The target is a protein called Repressor, with the sequence: MNSERGDMMCFDYSALIGRIIEKYGNRYAFAYAIGLSERSLSLKLNDKIGWRDSEIAKACELLSIPREEIQVYFFNYKVQNN

The starting nanobody, numbered sequentially along its chain, is: QVQLQESGGGLVQPGGSLRLSCAASGRLPNVVSPSWFRQAPGKEREFVAVAIRASGRTFYADSVQGRFTVSRDDAKNTVYLQMNSLKPEDTAVYYCAITKRTRSGDYYEYWGQGTQVTVSS

All structures and effects on binding described here are computed predictions, not measurements.

The first candidate changes I to W at position 52, in CDR2, where the isoleucine rests against the target's Y24 and G25. This variant is predicted to bind the target far worse. It has no reliable placement, perhaps because an indole is too bulky to lie so close to the target's backbone.

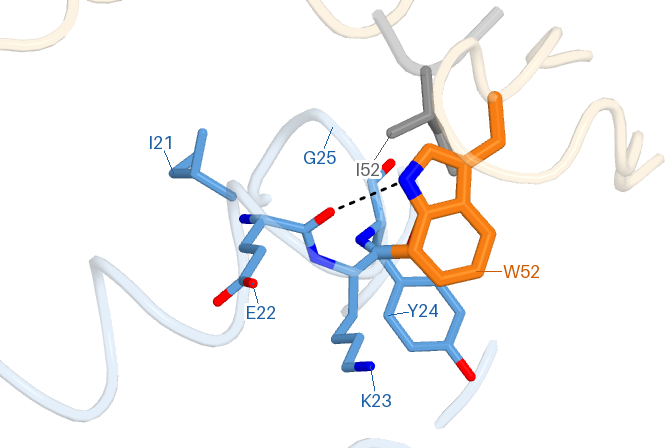
I to W at position 52 beside target residues I21 to G25, with the old side chain gray, the new one orange and the target's residues blue. Each close-up shows one of several predicted models, with close polar atoms joined by dashes; the text follows the consensus of the predictions, so the two can differ.

Next comes S to H at position 35, in CDR1, where the serine hydrogen-bonds to the target's N26. The modelled interface becomes much weaker. No dependable complex emerges; histidine can also hydrogen-bond, but its ring may not fit where a hydroxyl does.

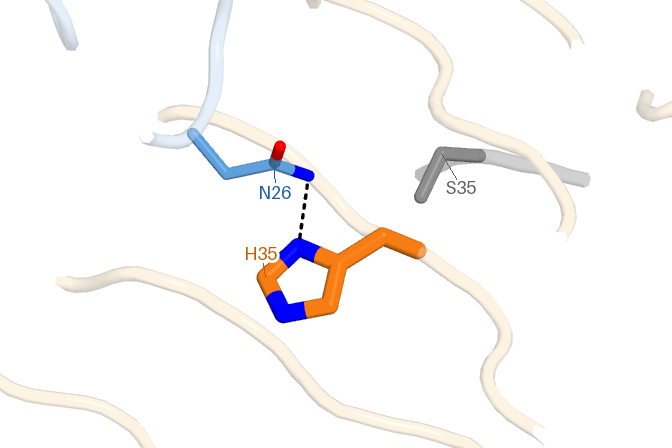
S to H at position 35, with the target's N26.

The same substitution, S to H at position 33, replaces a CDR1 serine lying against the target's G25. By the prediction, this variant probably binds far worse. Its position on the target is uncertain. Glycine lets a partner approach closely, which may leave no room for a ring.

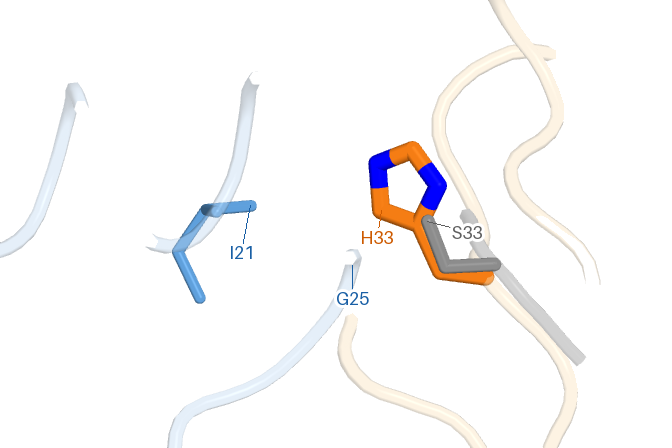
S to H at position 33, with the target's I21 and G25.

S to L at position 35 puts a hydrocarbon in place of the serine that bonds to the target's N26. Predicted binding worsens sharply, and the nanobody finds no settled orientation. Leucine adds bulk and cannot make that hydrogen bond, and either could be responsible.

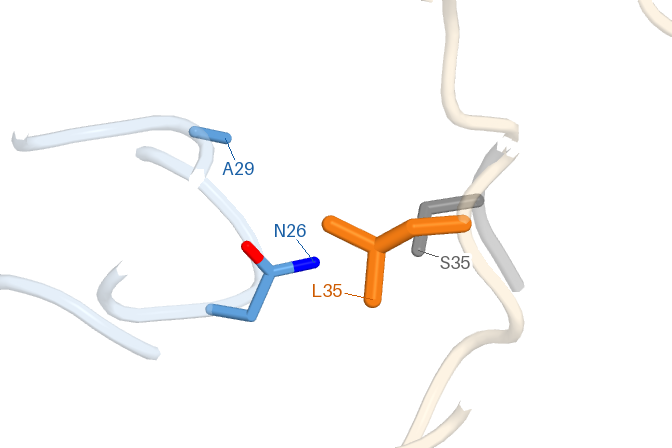
S to L at position 35, laid onto the parent's pose, with the target's N26 and A29.

I to L at position 52 only moves a branch in the side chain that meets the target's Y24 and G25. Introducing it is expected to lower binding. The leucine touches K23 and Y24 instead, and the nanobody's R57 loses its hydrogen bond to the target's K23 backbone. Shape seems to matter here even at equal size.

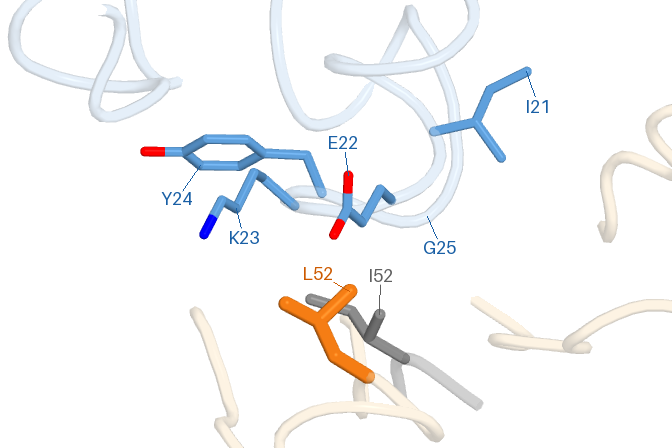
I to L at position 52, with target residues I21 to G25.

In CDR3, Y to K at position 107 replaces a tyrosine that covers the target's I17 and I21. The variant shows much poorer predicted binding, with no trustworthy arrangement of the chains. A charged side chain is plausibly a poor partner for these hydrophobic helix residues.

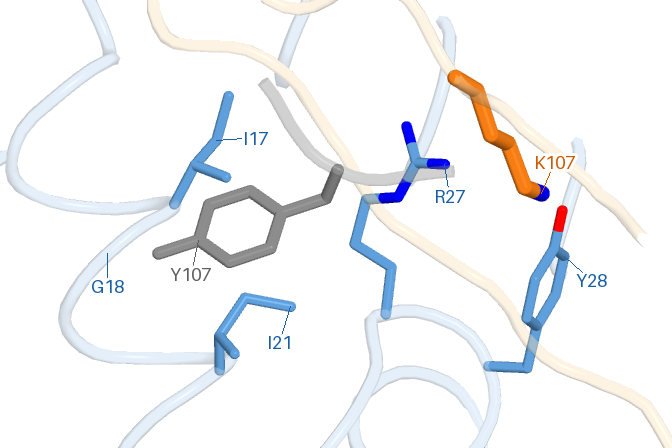
Y to K at position 107, laid onto the parent's pose, with the target's I17, I21, R27 and Y28.

The next candidate combines S to G at position 33, I to T at 52, Y to R at 107 and E to Q at 109. The old residues touch the target's G25, Y24, I17 and I21, while E109, in CDR3, forms a salt bridge with the target's R27 and leans on its Y28. The variant is predicted to bind far worse and cannot be placed with confidence. Losing the acid and putting a charge beside the isoleucines are both suspects, but neither is isolated.

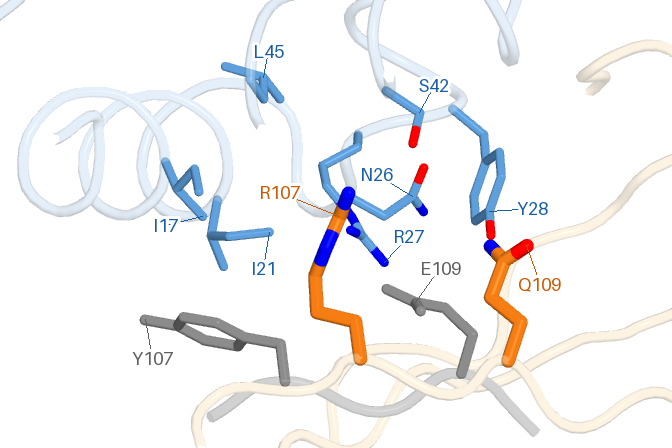
Y to R at position 107 and E to Q at 109, laid onto the parent's pose, with the target's I17, I21, R27 and Y28.

S to N at position 35 offers the target's N26 an amide in place of its hydroxyl partner. The computed interface becomes far weaker, with no reliable docking. Histidine, leucine and asparagine are all larger than serine, so limited space is the simplest shared explanation.

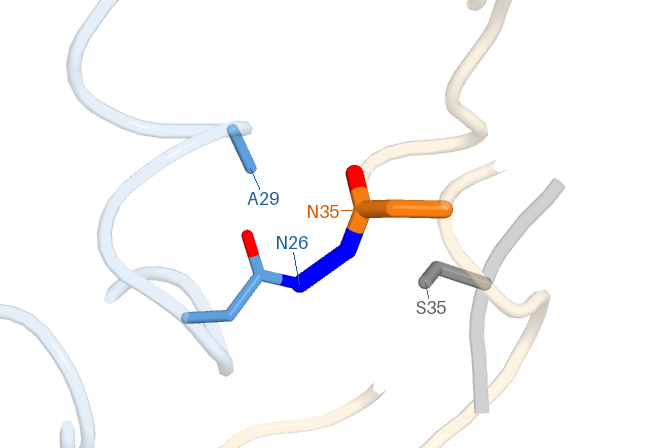
S to N at position 35, with the target's N26 and A29.

Another candidate brings together S to Y at position 33, V to A at 50, I to E at 52 and F to I at 59. The nanobody's S33 and I52 sit at the target's Y24 and G25, V50 grazes that stretch along with N26 and A29, and the CDR2 residue F59 spans the target's Y24, A29, Y32 and A33. In the model, the variant probably binds much worse. No convincing complex forms; crowding at 33 and lost hydrophobic contact could both contribute.

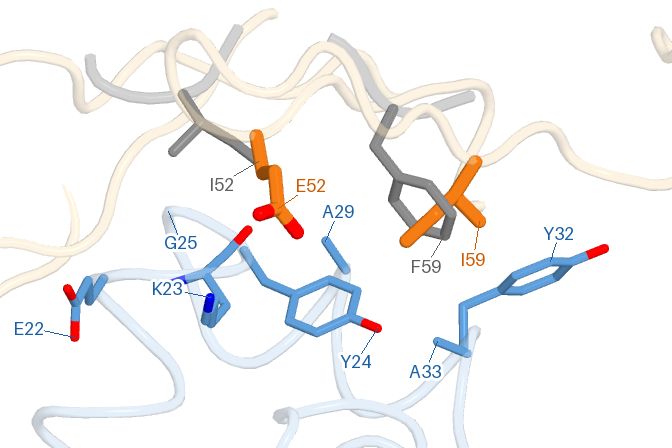
F to I at position 59 and I to E at 52, with the target's Y24, G25, A29, Y32 and A33.

V to A at position 32 trims a CDR1 residue that has no lasting contact with the target. Predicted binding improves, and this candidate becomes the parent sequence. The alanine makes no persistent contact either, so the contacts do not explain the gain; an effect on loop shape is possible.

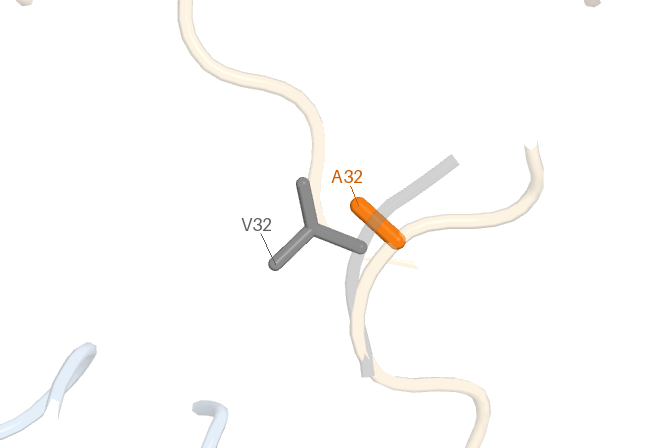
V to A at position 32, with no target residue near enough to draw.

F to I at position 59 now comes alone, removing a ring that in this parent meets the target's Y24, Y32 and A33. Introducing it is expected to lower binding. Of these, the isoleucine keeps only Y24, although the nanobody's V50 gains contact with the target's A29. The broad ring apparently covers a surface that isoleucine cannot span.

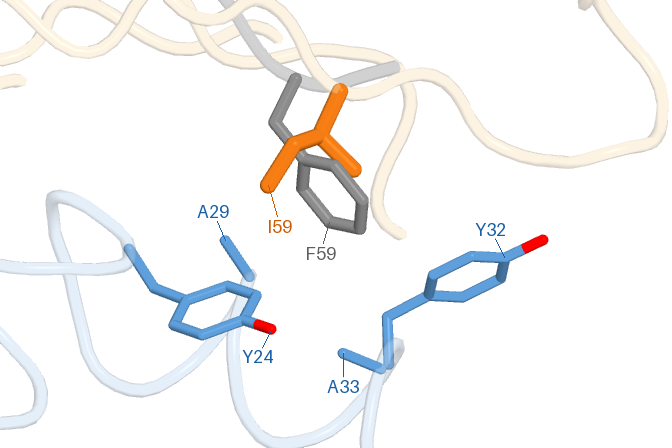
F to I at position 59, with the target's Y24, A29, Y32 and A33.

S to D at position 33 swaps the serine against the target's G25 for an acid. The variant shows far poorer predicted binding and no well-defined position. A carboxylate may be hard to accommodate so near the target's backbone.

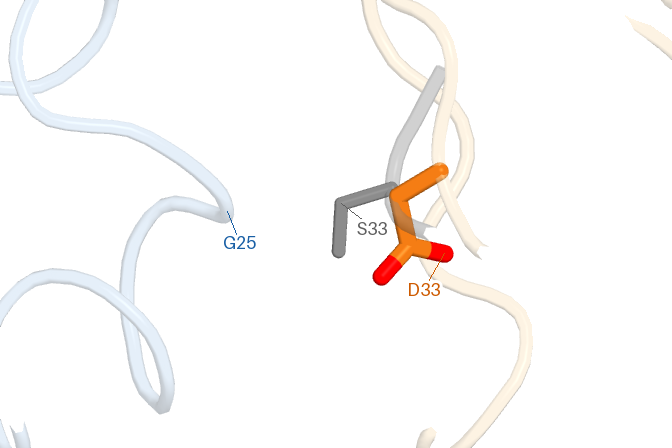
S to D at position 33, laid onto the parent's pose, with the target's G25.

I to H at position 52 replaces an isoleucine that now lies against the target's K23 and Y24. This variant is predicted to bind much worse, and its placement is unreliable. A flat, polar ring presumably cannot reproduce the isoleucine's fit.

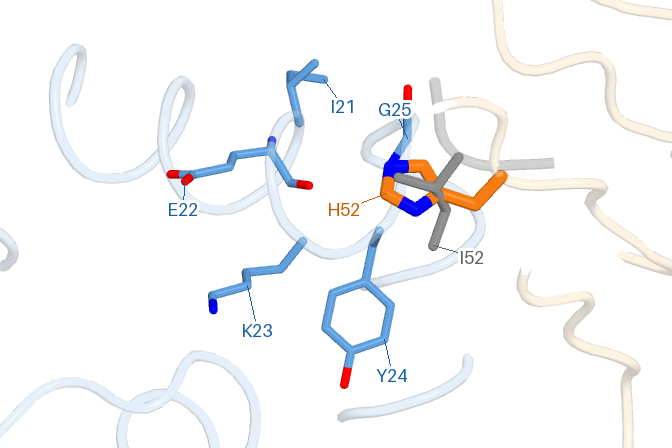
I to H at position 52, with target residues I21 to G25.

The following candidate carries S to T at position 33, I to V at 52, T to Q at 99 and E to D at 109. In the parent, S33 meets the target's G25, I52 its K23 and Y24, and E109 its R27 and Y28, while T99, in CDR3, brushes its I21, G25 and N26. The modelled interface becomes far weaker. V52 keeps its neighbors, Q99 touches the target's N26 and hydrogen-bonds to its R27, and D109 holds the salt bridge and bonds to the target's Y28. However, T33 loses steady contact, and the nanobody's F59 leaves the target's Y32 and A33. The new polar bonds seem not to repay the lost packing, though no single substitution can be blamed.

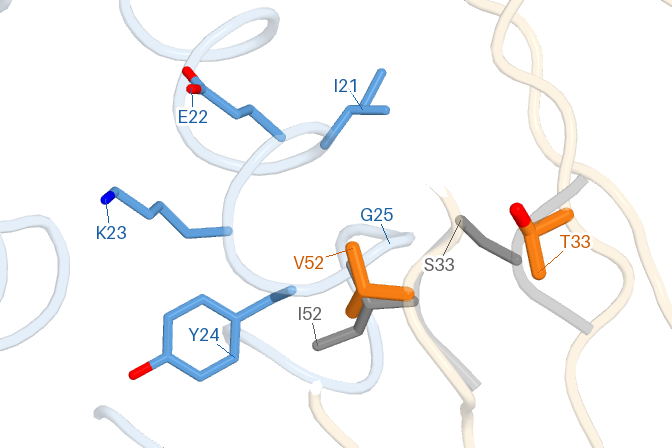
I to V at position 52 and S to T at 33, with target residues I21 to G25.

Next are I to K at position 52, A to R at 54, F to Y at 59 and E to V at 109. These replace the contacts of I52 with the target's K23 and Y24, of F59 with its Y24, Y32 and A33, and of E109 with its R27 and Y28, plus a glancing touch of A54, in CDR2, on its E22. The prediction is that this variant probably binds far worse. It adopts no dependable orientation. Positive charge near the target's K23 and loss of the salt bridge are possible causes that cannot be separated.

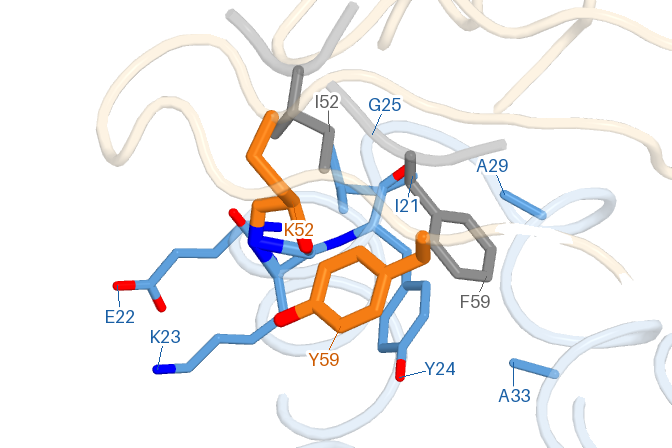
I to K at position 52 and F to Y at 59, with the target's K23, Y24, A29 and A33.

P to R at position 34 changes a CDR1 proline with no persistent target contact. Computed binding improves, and this becomes the parent sequence. The arginine has no steady contact either, but the nanobody's S33 gains a hydrogen bond to the target's G25 backbone and its T99 settles against the target's N26, while I52 loses the target's K23. Removing proline's constraint may let the loop seat better.

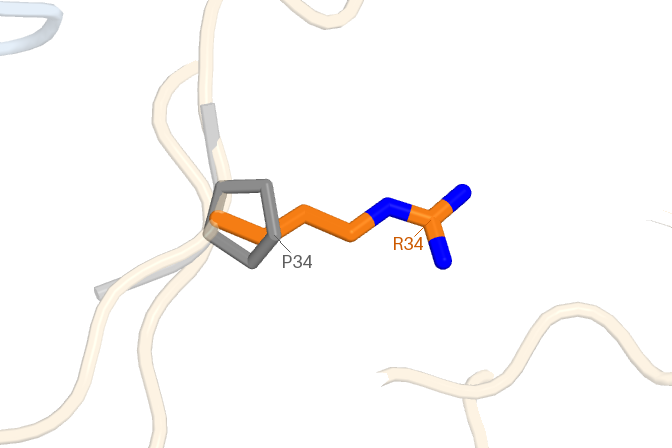
P to R at position 34, with no target residue near enough to draw.

The next candidate has R to V at position 53, K to I at 100, Y to V at 107 and E to D at 109. R53 in CDR2 and K100 in CDR3 have no regular target contact, whereas Y107 covers the target's I17 and I21 and E109 engages its R27 and Y28. Introducing these is expected to raise binding, and all are carried into the parent sequence. V53 and I100 still make no steady contact. V107 keeps the target's I21, which the nanobody's R101 now also touches, and D109 retains both partners while adding a hydrogen bond to the target's Y28. That bond may help, but it also appears in a much poorer candidate, so the credit stays with the group.

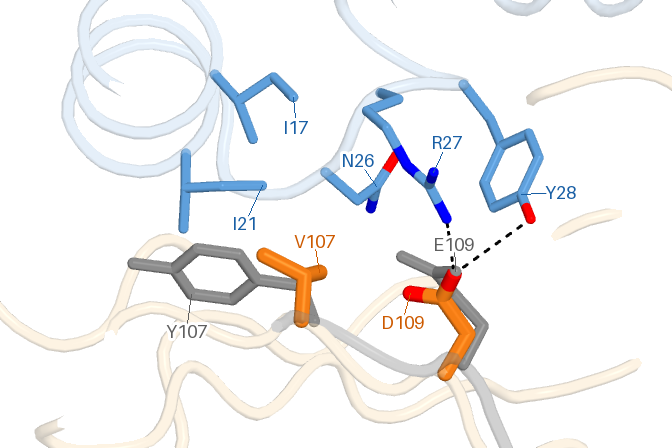
E to D at position 109 and Y to V at 107, with the target's I17, I21, R27 and Y28.

S to D at position 33 returns in this parent, where the serine both touches the target's G25 and bonds to its backbone. The variant shows much poorer predicted binding. The nanobody shifts, and D33 forms a salt bridge with the target's K23 and a hydrogen bond to its S64. Meanwhile the nanobody's S35 and R57 lose their bonds to the target's N26 and K23, and I52 leaves the target's G25. The acid seems to find partners only at the expense of the original fit.

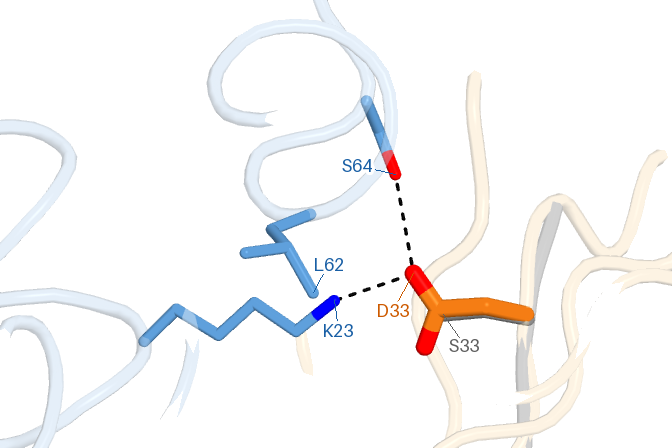
S to D at position 33, with the old binder laid onto the new pose beside the target's K23, L62 and S64.

The best design overall therefore carries V to A at position 32, P to R at 34, R to V at 53, K to I at 100, Y to V at 107 and E to D at 109. Its interface is modelled with confidence, and it is predicted to bind far better than the starting nanobody.

Its sequence is: QVQLQESGGGLVQPGGSLRLSCAASGRLPNVASRSWFRQAPGKEREFVAVAIVASGRTFYADSVQGRFTVSRDDAKNTVYLQMNSLKPEDTAVYYCAITIRTRSGDVYDYWGQGTQVTVSS

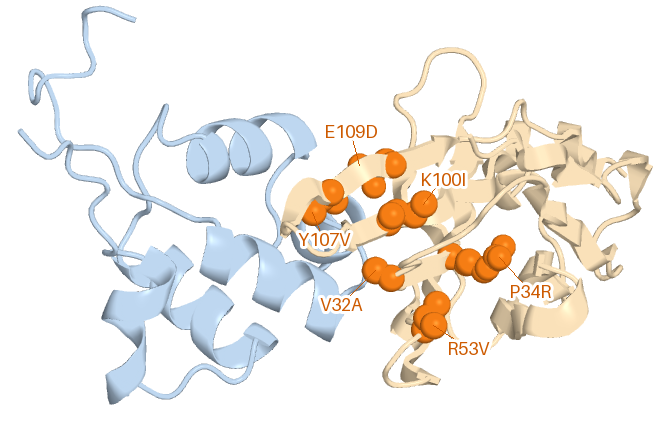
The final complex, with the target pale blue, the binder pale orange and the side chains that differ from the start as orange spheres.

For this target, the predictions favor small serines at nanobody positions 33 and 35, bonding to the target's G25 and N26, with isoleucine at 52 and phenylalanine at 59 covering the surface around the target's Y24. They favor an acid at 109 facing the target's R27 and an uncharged, hydrophobic residue at 107 against its I21, though the evidence for 109 comes only from combined substitutions.

The remaining support is never varied here. The nanobody's F37 and W111 meet the target's Y28, its F47, A61 and D62 gather at the target's Y32, and its R45 and R57 engage the target's E38 and K23 backbone.

The predictions argue against larger or charged residues at 33 and 35, reshaping 52, losing the ring at 59 and placing positive charge at 107. The single substitutions that improve predicted binding lie just outside the contact surface, at 32 and 34, leaving the serines beside them in place.